# Fitting a nanobody to an MD-2-related lipid-recognition protein

How can a nanobody's loops fit a surface that mixes oily side chains, charged groups and exposed backbone? Nonpolar groups gain from being shielded from water, while polar groups that lose their water need new partners. This site, on the MD-2-related lipid-recognition domain-containing protein from Alosa, poses both problems across several strands and an adjoining loop.

The structures and outcomes here are all model predictions, so experiments might show something different.

Target sequence: MELSFLSLTLFFFTTMAEGVHWPEHVVCSSPHFQLSYASCDPFQDVGFTLNPCTDLHVQSEFNSTISLLLQHSIEELYLSLDLLHGDQKLLHYDEYLCLHHLPRFPFCGRKKGELINHDWPLKIKSIPFKGLFNIWIQLLNQDGYQIACANVTLIHD

Starting nanobody: QVQLQESGGGLVQAGGSLRLSCAASGIIISIAGTAWYRQTPGKQRERIAIIDTDGGRDYVDSVKGRFTISRDDAKNTMYLQMNSLIPEDTAVYYCNLEFDFVIFDLNFWGRGTQVTVSS

Co-folded model of the target and the binder:
């Protein structure tokens, strides 16, 4: 598999050239669709997978998995998300994922030191715009501590 | 945070006109489907006008020829021009954005603006 070999090479060069940064992970690379990410959390990398890996016009429903180690408890959990196309911010979106009275997910209420593995079904529809999209994602807990941070790059041509 | 702010509602005589506006922040409206809904007491909210993501416009029969939906991408604002108003048009009017892009499948609603048409 060319993808796994390329990923290993990129990781190796990244750690040698730029010091301590989390490597960029290629999640999907198909003829007209590329998806990659890198953790922006200074304390940990984050795991993310997407299946199947195909061009968006072939498949609209995907299964993703998210893995991370909790550096802090998540009694409450808040999502902040920016979607950009080139220099233009298309969307800023905030949402709560966990509240004391509304634990929307099985991982709500977990404590520092627990590993989160969560399957996230996604619908990724055909994109009417071509080019490069960046998605900045941050999760914060009830005390304002960062739980996760990721920079996602999506290329559609 | 995405916010929609309606304005332009109020009291108007039958046969009159109103122009409703809906200003958006936190999202660029040109990437979303845009619609106006209305609701009378005791009834479900009804979509009366839409601009779909392909730019097509559609209206329910009760407002065709009298109402016009439009948007101004530079001002990030959508509009509903309402002409030849009749008392049956009395309702709370809501703007709606449907953001259906890649992994996002979200709907955003304004708080609504009252339109009252007197005879």
């Amino acid at each position: 598999m060319e993808l796994s070999f390329l990923s290993l090479t990129l990781f190796f060069f990244t750690t040698m050239a730029e010091g301590v940064h989390w490597p960029e992970h290629v999640v999907c690379s198909s003829p007209h669709f590329q998806l990659s990410y890198a953790s922006c959390d200074p304390f940990q990398d984050v795991g993310f997978t997407l299946n199947p890996c195909t061009d968006l016009h072939v498949q609209s429903e995907f299964n993703s998995t998210i893995s991370l180690l909790l550096q802090h408890s998540i009694e409450e959990l808040y999502l902040s998300l920016d979607l950009l196309h080139g220099d233009q911010k298309l969307l800023h979106y905030d949402e709560y994922l966990c509240l004391h009275h509304l634990p929307r997910f099985p991982f709500c209420g977990r404590k520092k030191g627990e590993l989160i593995n969560h399957d996230w079904p996604l619908k990724i529809k055909s994109i009417p715009f071509k080019g490069l999209f960046n998605i900045w994602i941050q999760l914060l807990n009830q005390d304002g501590y960062q739980i996760a941070c990721a920079n996602v790059t999506l290329i559609h041509d | 945070q995405v916010q929609l702010q309606e304005s332009g509602g109020g009291l108007v005589q039958a046969g009159g006109s109103l122009r409703l506006s809906c200003a958006a922040s936190g999202i660029i409206i040109s990437i979303a489907g845009t619609a106006w809904y209305r609701q009378t007491p005791g009834k479900q909210r009804e979509r009366i006008a839409i601009i779909d993501t392909d730019g097509g416009r559609d209206y329910v029969d009760s407002v065709k020829g009298r109402f016009t939906i439009s948007r101004d991408d530079a001002k990030n604002t959508m509009y509903l021009q309402m002409n030849s108003l009749i008392p049956e048009d009395t309702a709370v009017y809501y703007c709606n954005l449907e953001f259906d892009f890649v992994i996002f499948d979200l709907n955003f609603w304004g708080r609504g603006t009252q339109v009252t048409v007197s005879s």

Numbering runs sequentially along each chain and follows no antibody scheme. Every substitution is in the nanobody, and each design is compared with the parent sequence, meaning the best one so far.

## 1. What does p.Phe101Ser do in CDR3?

Predicted binding is reduced. In the parent sequence, Phe101 rests against target Leu83, Ile127 and Phe133, whereas the serine variant cannot be placed reliably on the target. A small hydroxyl side chain is probably a poor replacement for a ring that covers this nonpolar cluster.

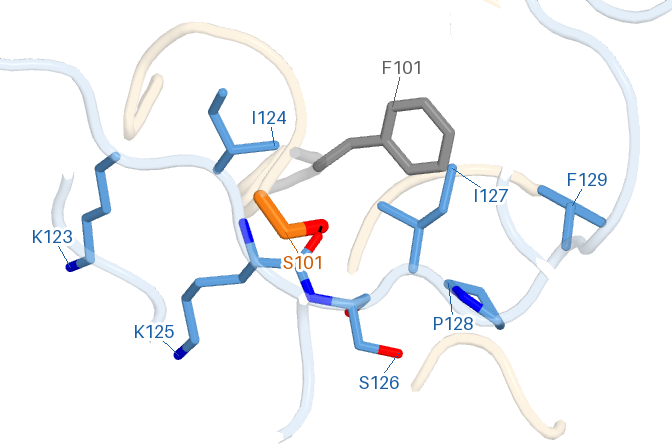
The p.Phe101Ser site beside target Lys123 to Phe129, with the old side chain in gray, the new one in orange and target residues in blue. In every panel, a dashed line is a polar contact in that particular model; the discussion ignores those that don't recur across predictions.

## 2. How do p.Phe99Val and p.Phe101Met fare together in CDR3?

Predicted binding is essentially unchanged, and the parent sequence stays. Val99 gives up the contacts Phe99 makes with target Leu83 and Leu91, and Met101 keeps only Leu83. The nanobody shifts, moving its Phe104 from target Leu81 to Leu97 and bringing its Phe108 against target Leu91. These new nonpolar contacts may offset the losses.

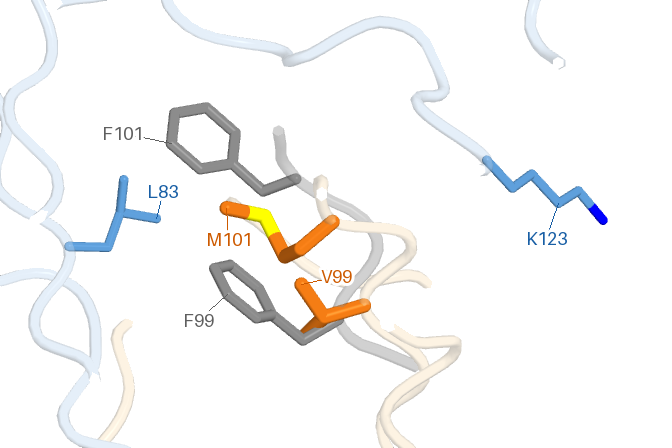
Substitutions p.Phe99Val and p.Phe101Met near target Leu83 and Lys123, with the old binder laid onto the new pose.

## 3. What follows from p.Phe108Asp at the end of CDR3?

The design scores far below the parent sequence. Phe108 lies against target Tyr93, and with aspartate there, no dependable binding arrangement emerges. The likely cost is twofold: an aromatic contact disappears, and a charge that prefers water takes its place.

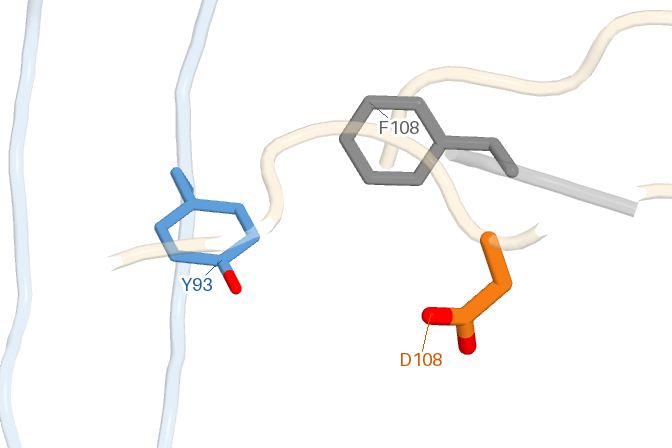
The p.Phe108Asp site next to target Tyr93.

## 4. What if CDR3 carries p.Phe101Glu and p.Phe108Tyr?

The predicted effect is strongly negative, and the nanobody's position becomes uncertain. Glutamate brings a charge to the position that meets target Leu83, Ile127 and Phe133, while tyrosine adds a hydroxyl to the ring that meets target Tyr93. Glutamate is chemically the more drastic change, but neither substitution is tested alone.

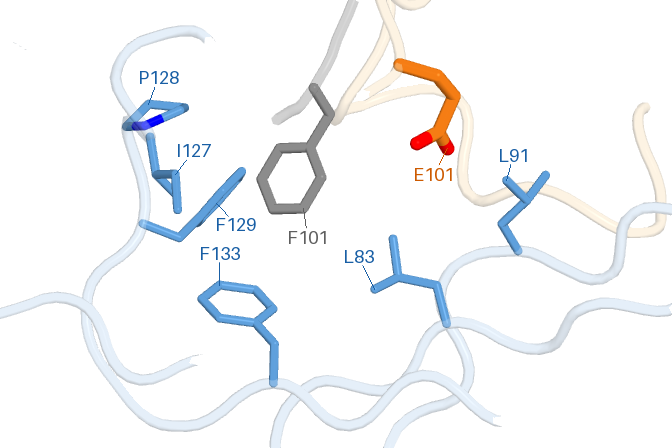
Substitution p.Phe101Glu near target Leu83, Ile127 and Phe133, with the variant laid onto the earlier design's pose.

## 5. Do p.Phe99Met and p.Val102Thr in CDR3 make a difference?

The design scores about level with the parent sequence and is not kept. Met99 only grazes target Leu91. Val102 touches target Ile124 and Ile127 and shares a backbone hydrogen bond with Lys125, whereas Thr102 merely brushes Lys123. The nanobody's Phe104 also trades target Leu81 for Trp120. The contacts do not explain why these losses cost so little.

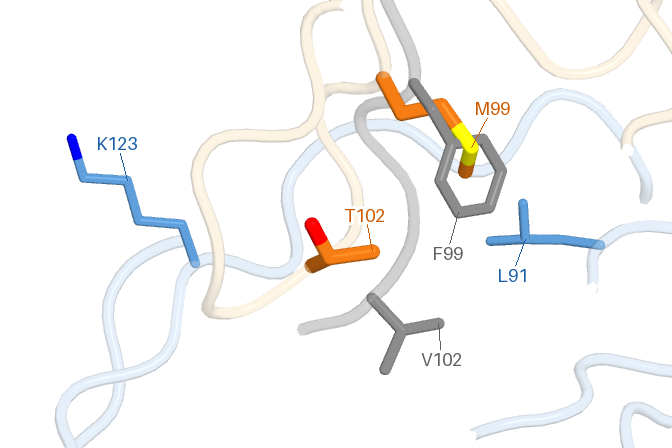
Substitutions p.Phe99Met and p.Val102Thr near target Leu91 and Lys123, with the old binder laid onto the new pose.

## 6. What comes of p.Ile27Asp in CDR1 with p.Ile103Tyr in CDR3?

This pair reduces predicted binding. In the parent sequence, Ile27 meets target Leu91, and Ile103 meets target Leu122 and Ile124. The variant yields no trustworthy complex. A charge beside leucine, a bulky ring at position 103, or both could be responsible.

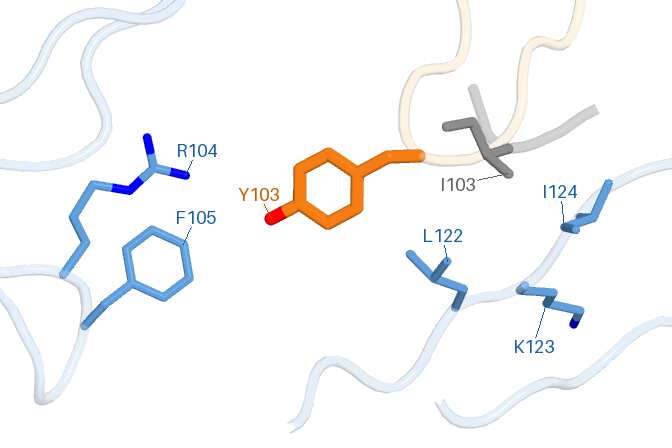
The p.Ile103Tyr site with target Arg104, Phe105 and Leu122 to Ile124.

## 7. How does p.Phe99Asn perform on its own?

It scores below the parent sequence. Phe99 covers target Leu83 and Leu91, and the asparagine variant has no well-defined placement. Leucine side chains offer an amide no hydrogen bonds. Since valine and methionine are tolerated here in paired designs, polarity seems a likelier problem than loss of the ring.

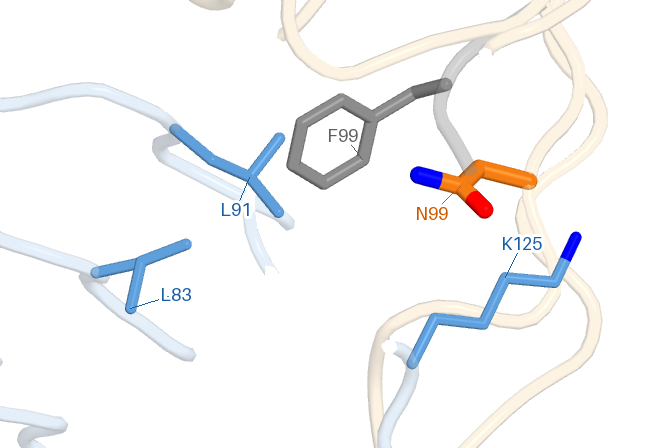
The p.Phe99Asn site near target Leu83, Leu91 and Lys125.

## 8. What happens with p.Val102Phe in the middle of CDR3?

Predicted binding is improved, and this design becomes the parent sequence. Phe102 keeps valine's contact with target Ile124 and its backbone hydrogen bond to Lys125. It leaves target Ile127 but reaches Phe33, Leu35 and Leu154, suggesting that the ring fills nonpolar space beyond valine's reach. The nanobody's Phe108 also gains contact with target Leu91.

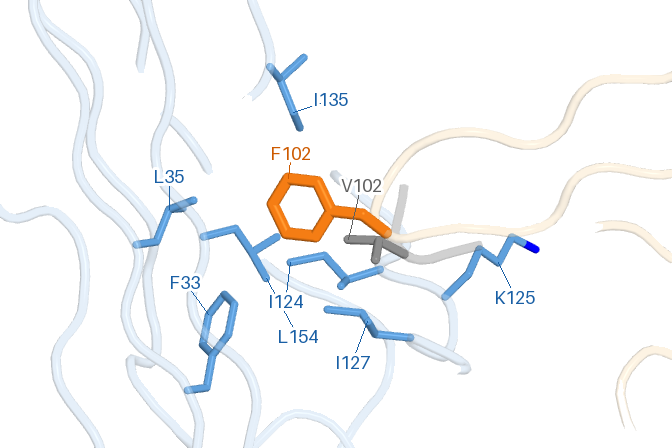
The p.Val102Phe site among target Phe33, Leu35, Ile124, Lys125 and Leu154.

## 9. How does p.Ile31Leu in CDR1 combine with p.Phe101Ile?

The predicted effect is negative. Leu31 preserves the contacts with target Leu90 and Phe129, but Ile101 holds only Ile127. The nanobody's Phe102 moves onto target Leu83, Ile127 and Phe133, abandoning Phe33 and Leu35, and its Ile103 loses target Leu122. Phe102 may be filling a gap left at position 101 at the expense of its own site, though neither substitution is isolated.

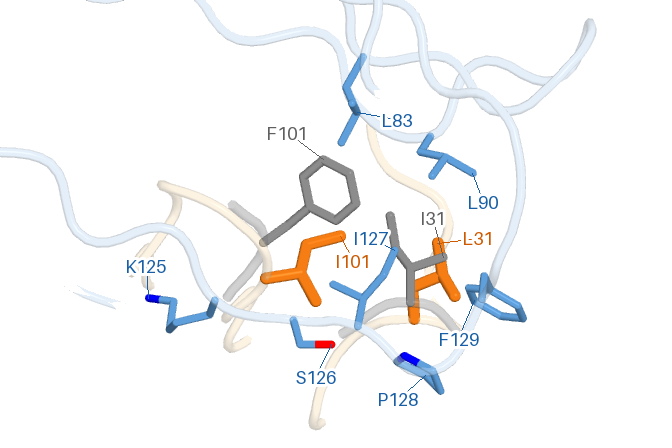
Substitutions p.Ile31Leu and p.Phe101Ile with target Leu83, Leu90, Ile127 and Phe129.

## 10. Does p.Ile29Val in CDR1 change anything?

Predicted binding stays much the same, and Ile29 is retained. Neither side chain touches the target consistently, so trimming a carbon presumably takes nothing from the interface.

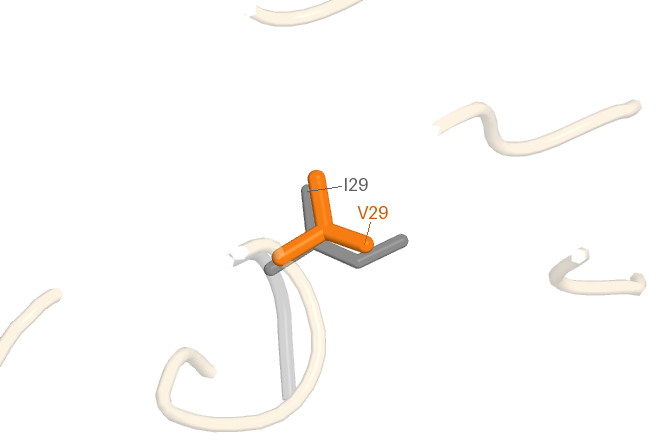
The p.Ile29Val site, with no target residue close enough to draw.

## 11. What is the effect of p.Thr53Pro in CDR2?

The predicted effect is neutral, and threonine stays. Proline restricts the backbone and removes a hydroxyl, but neither residue makes lasting contact with the target in this comparison, which may explain the tolerance.

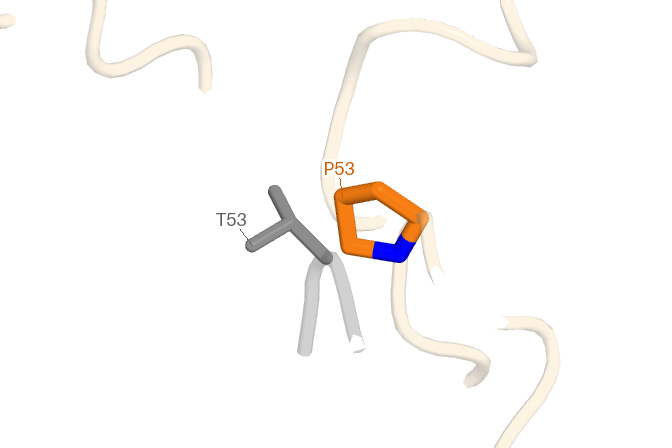
The p.Thr53Pro site, with no target residue within drawing distance.

## 12. Where does p.Ile103Ala leave the design?

It scores roughly level with the parent sequence, which keeps Ile103. Alanine loses target Ile124 but still touches Leu122. A small nonpolar side chain appears to be sufficient at this CDR3 position.

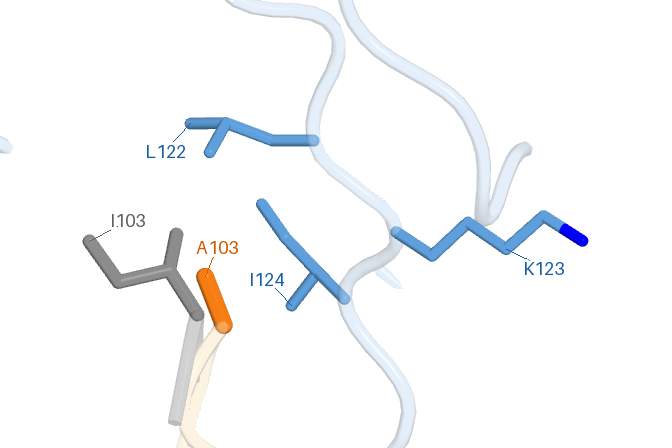
The p.Ile103Ala site beside target Leu122, Lys123 and Ile124.

## 13. What does p.Ile28Met do in CDR1?

Predicted binding is about unchanged, so the substitution is not carried forward. Both residues lie against target Leu90 and hydrogen-bond to it backbone to backbone, an interaction that needs no particular side chain. Methionine also reaches target Gln88, with no evident benefit.

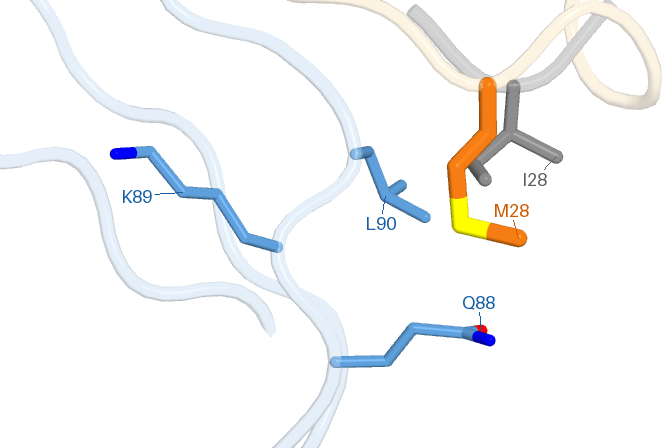
The p.Ile28Met site alongside target Gln88, Lys89 and Leu90.

## 14. What happens when p.Asp100Lys reverses a charge in CDR3?

The design scores about the same as the parent sequence, and aspartate stays. Either side chain rests against target Lys125. The salt bridge Asp100 makes in the starting design is not seen in this parent sequence, which may be why the reversal matters little.

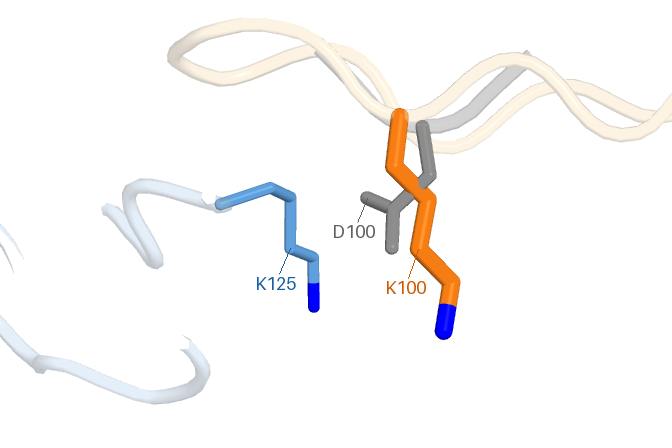
The p.Asp100Lys site next to target Lys125.

## 15. How does p.Ile27Met fare in CDR1?

There is no clear change in predicted binding, and Ile27 remains. Methionine takes over the contact with target Leu91, although the nanobody's Phe108 loses its own contact with that leucine. One nonpolar chain can apparently stand in for another here.

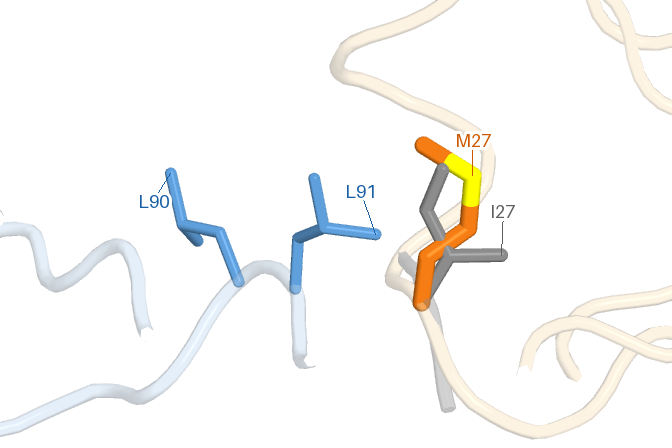
The p.Ile27Met site near target Leu90 and Leu91.

## 16. What comes of p.Phe99Leu in CDR3?

The design scores above the parent sequence and replaces it. Unlike Phe99, Leu99 misses target Leu83 and only skims Leu91, but the nanobody's Phe104 now settles against both. Its Phe102 gains target Ile127 and loses Leu35, while its Phe101 loses target Phe133. The benefit may be indirect, with a smaller, still nonpolar residue letting the loop repack.

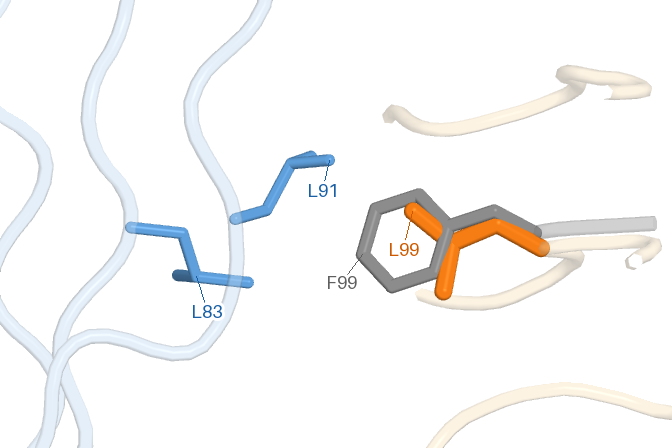
The p.Phe99Leu site with target Leu83 and Leu91.

## 17. What if p.Ser30Tyr in CDR1 accompanies p.Phe104Leu in CDR3?

The predicted effect is positive, and both substitutions enter the parent sequence. Tyr30 lies against target Phe129, which serine scarcely reaches. Leu104 keeps target Leu81 but releases Leu83 and Leu91.

Nearby, the nanobody's Phe101 regains target Phe133, its Phe102 regains target Leu35, and its Asp100 adds a backbone hydrogen bond to target Ser126. The new aromatic contact and a better-seated CDR3 could each contribute, and their effects cannot be separated.

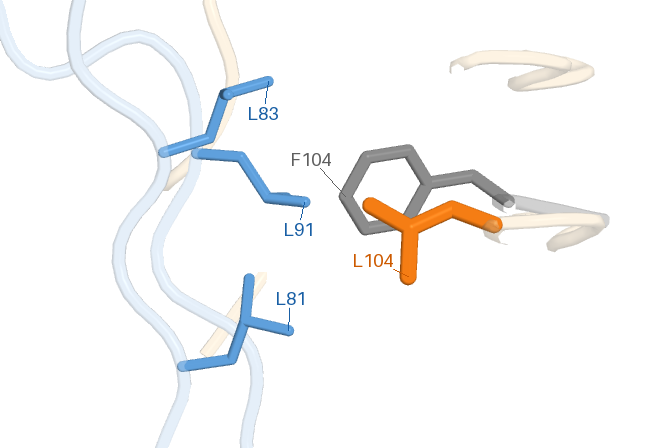
The p.Phe104Leu site near target Leu81, Leu83 and Leu91.

## 18. How does p.Ile103Ser perform in CDR3?

Predicted binding is greatly reduced, so Ile103 stays. Serine exchanges nonpolar contact with target Leu122 and Ile124 for a hydrogen bond to the backbone of Lys123. The nanobody's Asp100 loses its bond to target Ser126, and its Phe101 loses target Pro128 and Phe133. Alanine's tolerance in an earlier parent sequence suggests that the trouble is less the small size than the hydroxyl, which may pull the loop out of position.

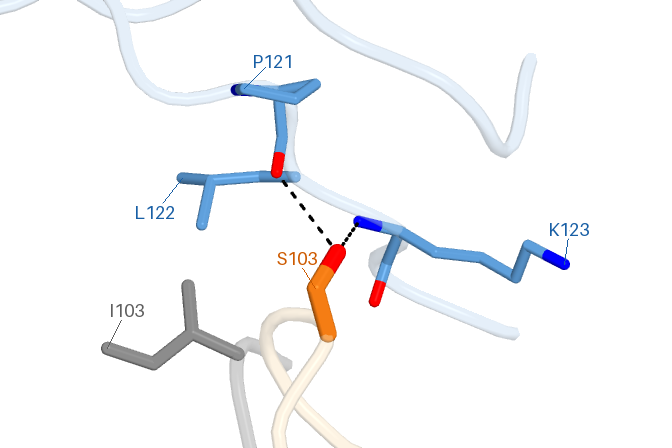
Substitution p.Ile103Ser near target Pro121, Leu122 and Lys123, with the old binder laid onto the new pose.

## Which design comes out on top?

Design 17 does, carrying p.Ser30Tyr, p.Phe99Leu, p.Val102Phe and p.Phe104Leu. It scores far above the starting nanobody, and its interface is predicted with confidence.

Final nanobody: QVQLQESGGGLVQAGGSLRLSCAASGIIIYIAGTAWYRQTPGKQRERIAIIDTDGGRDYVDSVKGRFTISRDDAKNTMYLQMNSLIPEDTAVYYCNLELDFFILDLNFWGRGTQVTVSS

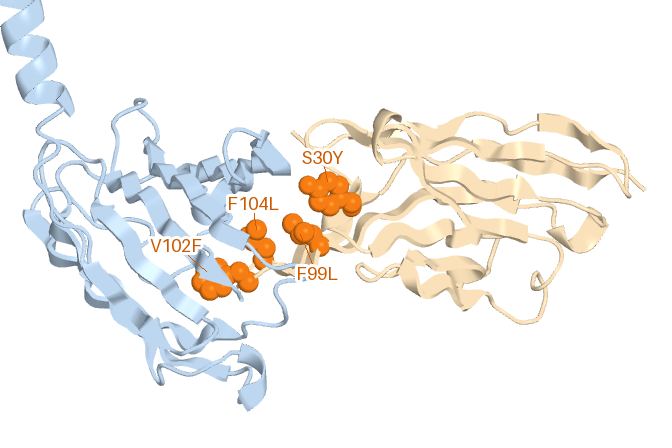
The whole final complex, with the target in pale blue, the nanobody in pale orange and side chains that differ from the start as orange spheres.

## What does this target want from a binder?

The predictions favor a largely nonpolar CDR3 with rings in particular places. Phe101 covers target Leu83, Ile127, Pro128 and Phe133. Phe102 reaches target Phe33, Leu35, Ile124, Ile135 and Leu154, and Phe108 meets target Tyr93. Bulk is not favored everywhere: leucine scores above phenylalanine at nanobody position 99, and at 104 when paired with Tyr30. Position 103 accepts isoleucine or alanine.

In CDR1, the favored design sets nonpolar side chains at positions 27, 28 and 31, along with Tyr30, against target Leu90, Leu91 and Phe129. Backbone hydrogen bonds align both loops, joining nanobody Gly26 to target His92, Ile28 to target Leu90, and Phe102 to target Lys125 and Ser126. The nanobody's Asp100 and Asp105 form salt bridges with target Lys125, although an earlier parent sequence tolerates charge reversal at position 100.

The predictions disfavor small polar or charged side chains at nanobody positions 99, 101, 103 and 108, even where the replacement makes a new hydrogen bond.